The surface this binder covered, at the active site of the 4-hydroxybenzoyl-CoA thioesterase from Akkermansia glycaniphila, consisted of an exposed beta-strand edge, a helix beside it, and a stretch of sheet and loops nearby. The binder was an 80-residue miniprotein. All structures here were computed, and every outcome is a prediction from a modeled interface, with nothing measured.

Target sequence: MPPFTHHRRISFYETDAGGIVHFSNYLRFAEEAELQALLSLGLAAYPSPYMLPRVHVEADYHLPLHFNDEIAVEAIFDRIGNSSLHWRFDIRRGGDHCAQVRIVTVRTGKQEENGGFAVVPYTEEEREKFRTLLA

Starting binder: SSISAYLLERGDDELLIAFDQDRNRLVITASPSFSFDFSLISSIEALAEQALKKGFKLVPKKLTEEEVEERIEKAAEAYS

In the starting model, the binder's third strand paired with the target's edge: N24, L26, I28 and A30 made backbone hydrogen bonds to target Y61, A59, V57 and V55, respectively. The loop after it lay against the target helix, and binder Y79 rested on target V55 and V106. Each variant added one mutation to the running best, initially this design.

S to D at position 39 scored level with the start. This loop serine had only grazed target R28, while the aspartate sat near the like charge of target E31, apparently at little cost. The mutation was not kept.

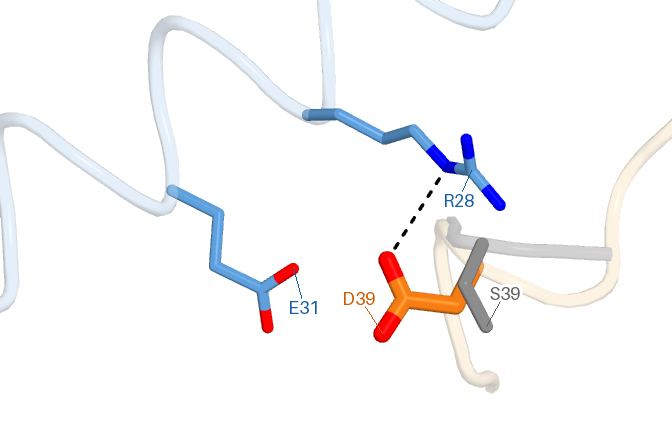
S to D at position 39 near target R28 and E31, with the old side chain in gray, the new one in orange and target residues in blue. The close-ups each come from a single predicted structure, whose polar contacts are dashed; only those that persist from model to model count as bonds in the text.

F to Y at position 19, in the second strand, was predicted to be harmless. The phenylalanine had packed against target Y61 and the tyrosine found no lasting contact, suggesting that this packing mattered little. F19 stayed.

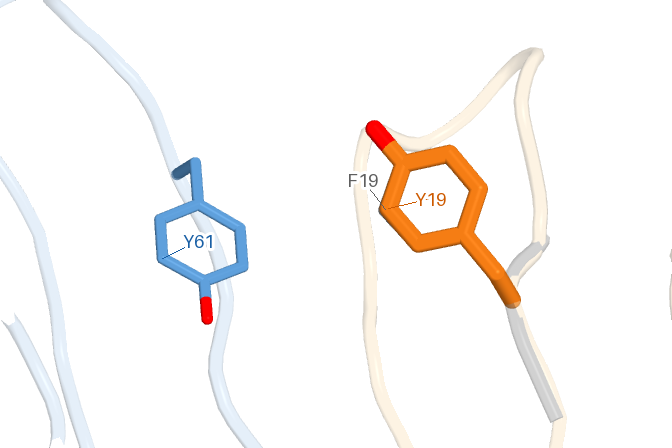
F to Y at position 19, with target Y61.

The calculation disfavored R to E at position 25, in the pairing strand. The arginine had lain against target D60, though close to the positive charge of target R102. Glutamate put a negative charge beside target E58 and D60, and repulsion probably explains the loss.

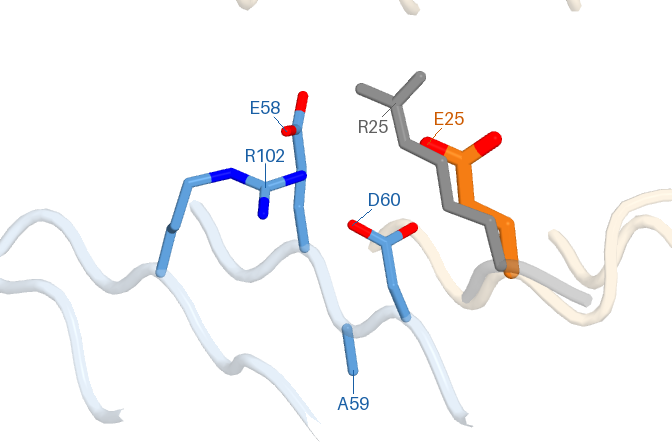
R to E at position 25, with target E58, A59, D60 and R102.

S to Q at position 80, the binder's last residue, made no real difference to the prediction. Both side chains merely brushed target R79. Binder S35 gained contact with target P53, but the start remained the running best.

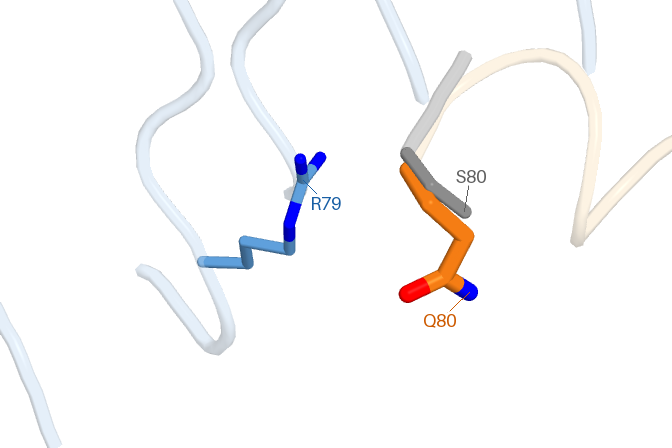
S to Q at position 80, with target R79.

I to T at position 41 also scored about even and was set aside. Threonine preserved this loop residue's packing and backbone hydrogen bond with target S24, so a large hydrophobic group seemed unnecessary. Binder F38 lost contact with target R54, and binder S42 its hydrogen bond to target H22, without evident penalty.

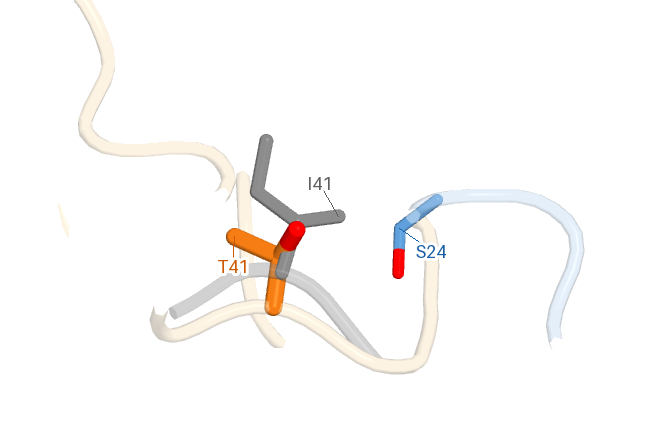
I to T at position 41, with target S24.

A to V at position 30, in the pairing strand, was neither favored nor disfavored. Valine retained the backbone hydrogen bond to target V55 and added packing against it, while the bond from binder S42 to target H22 disappeared. There seemed to be room for a small branched group, but alanine stayed.

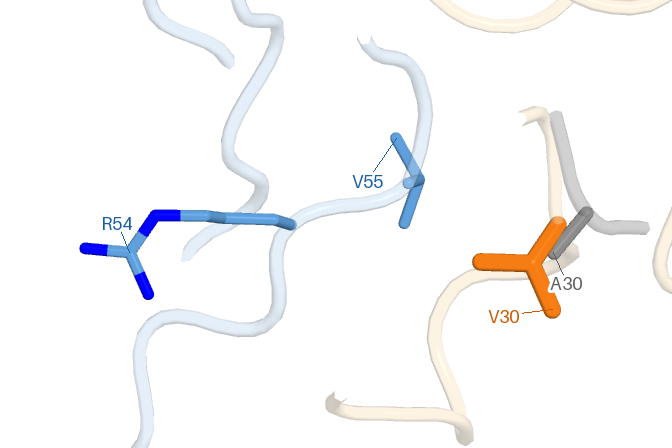
A to V at position 30, with target R54 and V55.

R to D at position 23 was predicted to be harmless and was not adopted. This loop arginine had scarcely reached target D60, and the aspartate made no consistent contact, which may be why the charge reversal was tolerated. Binder Y79 lost its backbone hydrogen bond to target S84.

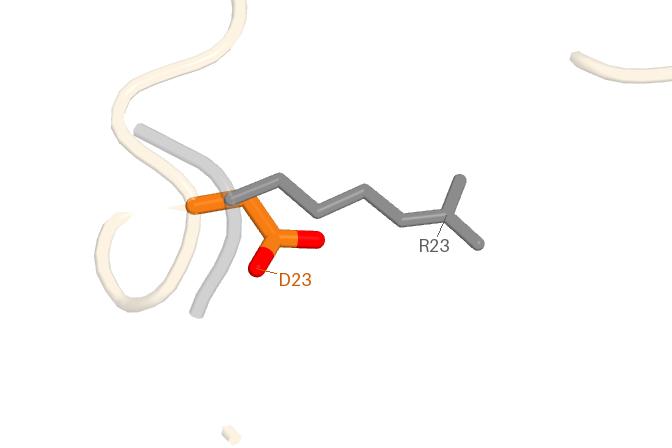
R to D at position 23, with no target residue close enough to draw.

F to L at position 38 scored above the start and became the running best. From its loop, the phenylalanine had pressed against target L27, R28, E31, R54 and I103, whereas leucine packed on just L27 and R54. A smaller hydrophobic group may have fitted more comfortably between helix and strand. Binder R25 also settled against target E58 and away from R102, which could have contributed.

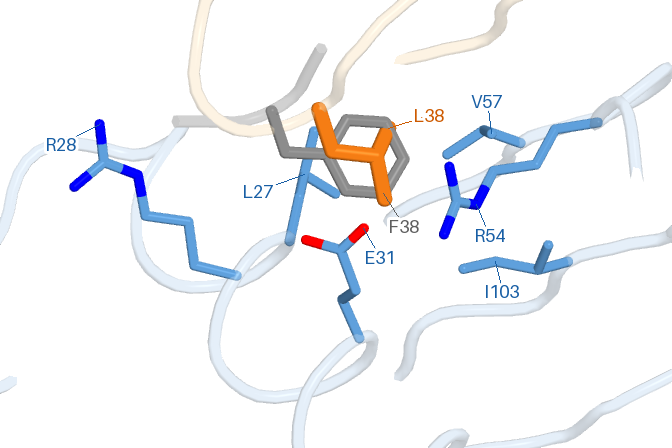
F to L at position 38, with target L27, R28, E31, R54, V57 and I103.

S to D at position 80 scored on a par with the running best. Where serine had hardly touched the target, aspartate packed on G81 and hydrogen-bonded to the backbone of N82 and S83, as well as to S84. Binder I28 lost its packing on target V57 and binder Y79 its bond to S84, perhaps offsetting those gains. Serine stayed.

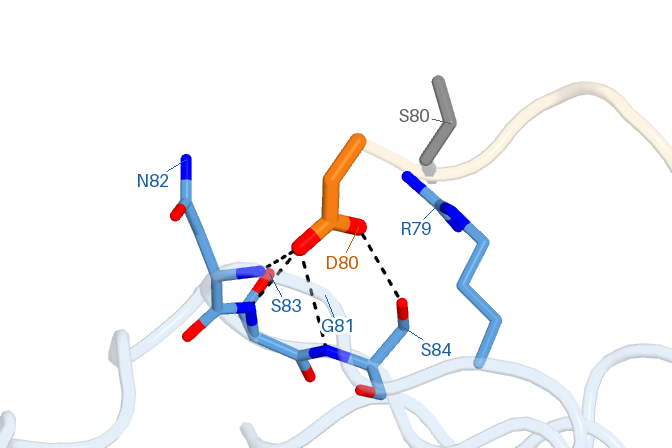
S to D at position 80, with target R79, G81, N82, S83 and S84.

S to L at position 43 was predicted to be very harmful. This loop serine had only skimmed target F23, and leucine had no stable contact, so the local contacts do not explain the drop. Among several shifts elsewhere, binder I28 lost packing on target V57, and binder P32 on target V55 and F117, hinting at a change in how the binder sat.

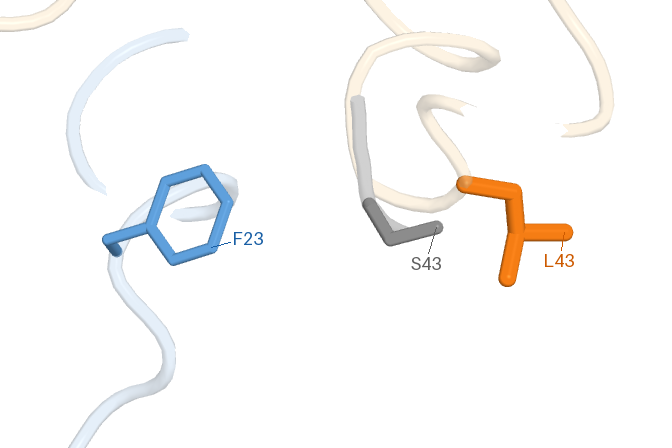
S to L at position 43, with target F23.

A to E at position 30 scored far below the running best. Glutamate kept the backbone bond to target V55 and packed on R54 and V55, but formed no salt bridge, and binder P32 lost contact with target F117. Since valine had been tolerated earlier, the likely trouble was a longer, charged group confined without a partner.

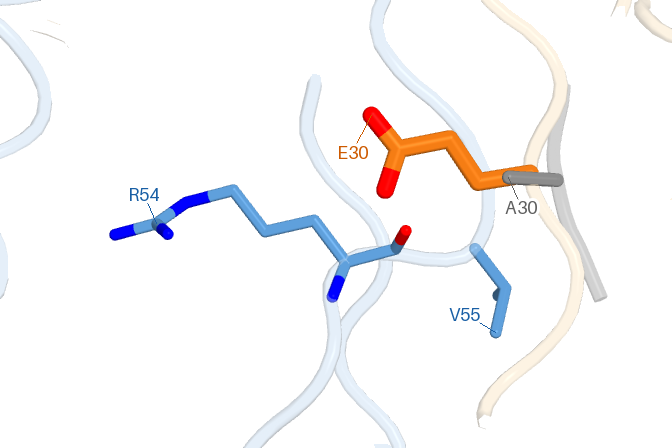
A to E at position 30, with target R54 and V55.

L to N at position 38 was disfavored. Asparagine traded the leucine's packing on target L27 and R54 for a hydrogen bond to E31, and several packing contacts along the target strand fell away. A polar amide was presumably a poor substitute for hydrophobic contact here.

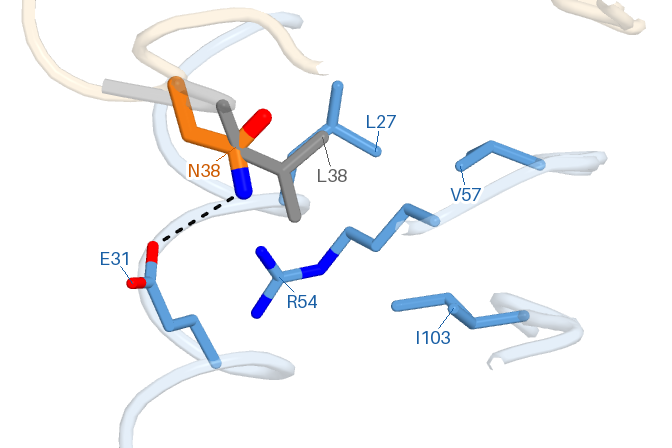
L to N at position 38, with target L27, E31, R54, V57 and I103.

S to P at position 35 was predicted to be harmful. Neither residue held a contact with the target, so any explanation is indirect. Proline restricts the backbone and may have reshaped this loop; binder I28 and P32 lost their packing on target V57 and F117, respectively.

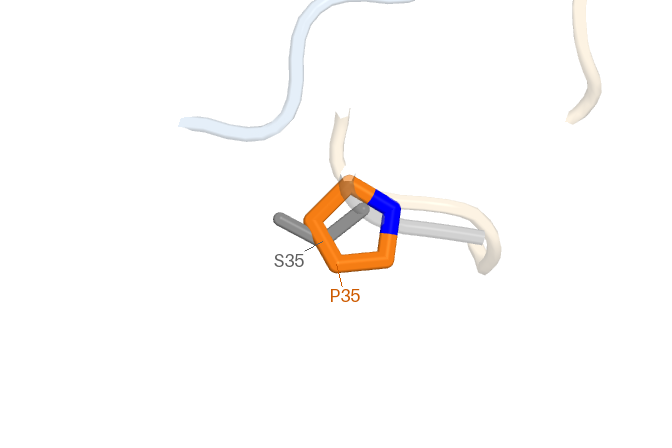
S to P at position 35, with no target residue close enough to draw.

L to I at position 38 left the prediction essentially unchanged. Isoleucine held on to target L27 and R54 and also reached R28. Leucine stayed, and the series suggested that a medium-sized aliphatic group suited this spot better than a ring or an amide.

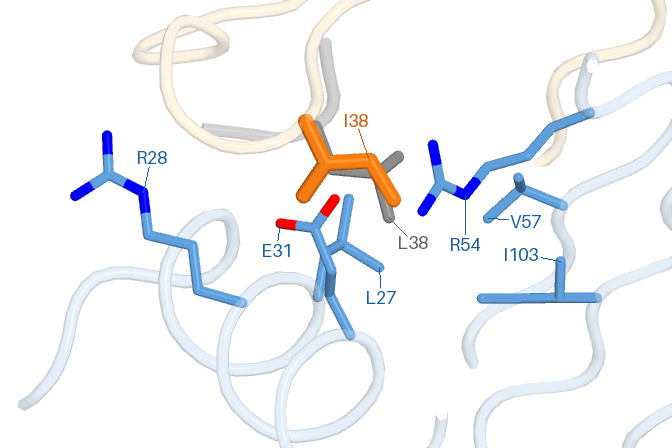
L to I at position 38, with target L27, R28, E31, R54, V57 and I103.

The calculation favored A to Y at position 76, in the binder's second helix, and it joined L38 in the running best. Alanine had made no sustained contact. Tyrosine packed against target H56, H86 and V104, with a hydrogen bond to H86 involving backbone, so its ring probably covered sheet surface that a methyl group could not reach. Binder E77 also gained a salt bridge to target R79, and binder S80 bonded to target S83.

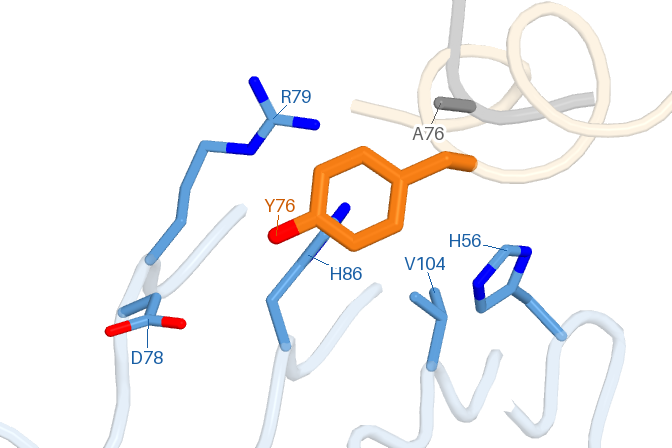
A to Y at position 76, with target H56, D78, R79, H86 and V104.

F to L at position 36 was predicted to be helpful and was carried forward. The phenylalanine had packed on target R54 and V57. Leucine gave up V57 but stayed against R54 and gained a backbone hydrogen bond to it, perhaps because the smaller side chain let the loop settle. Binder S80 added bonds to target S84.

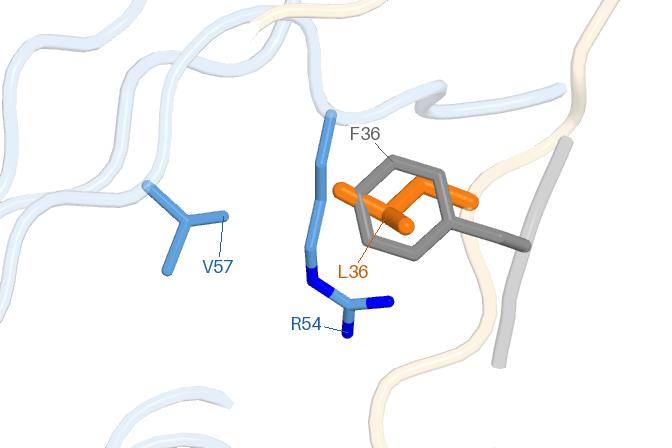
F to L at position 36, with target R54 and V57.

R to I at position 25 scored below the running best, in which the arginine formed salt bridges with target E58 and D60. Isoleucine packed on both but could not pair with their charges, and binder S80 lost backbone bonds to target S83 and S84. Together with the glutamate result, this pointed to a preference for positive charge.

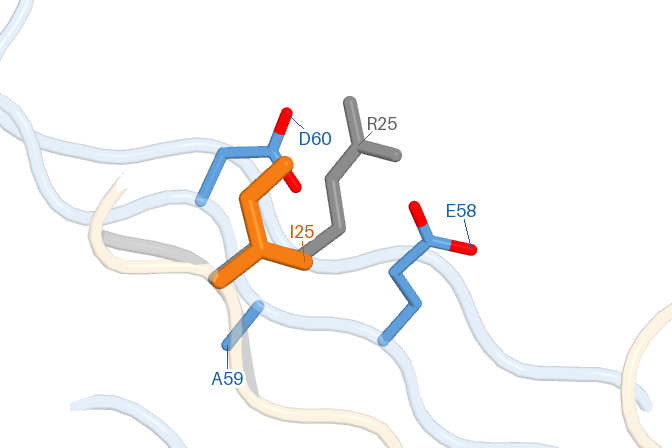
R to I at position 25, with target E58, A59 and D60.

The best design overall combined F to L at position 38, A to Y at position 76 and F to L at position 36. It scored far above the start, with a confidently modeled interface.

Final binder: SSISAYLLERGDDELLIAFDQDRNRLVITASPSFSLDLSLISSIEALAEQALKKGFKLVPKKLTEEEVEERIEKAYEAYS

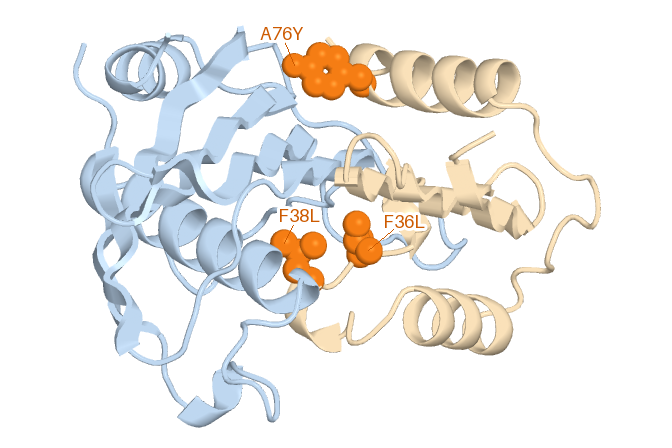
The final complex, with the target in pale blue, the binder in pale orange and the side chains that differ from the start as orange spheres.

For this target, the predictions favor a binder that pairs its backbone with the strand from target V55 to Y61, through binder positions 24, 26, 28 and 30. Along that strand they favor arginine at 25, facing target E58 and D60, and a small nonpolar residue at 30. In the binder's loop they prefer medium-sized aliphatic side chains: leucine at 36 against target R54, and leucine or isoleucine at 38 against target L27 and R54. They also favor tyrosine at 76 over target H56, H86 and V104, with binder E77, Y79 and S80 making further contacts nearby.

The substitutions tried at binder positions 19, 23, 39, 41 and 80 made little predicted difference. The calculations argue against glutamate or isoleucine at 25, asparagine at 38, proline at 35 and, most strongly, glutamate at 30 and leucine at 43.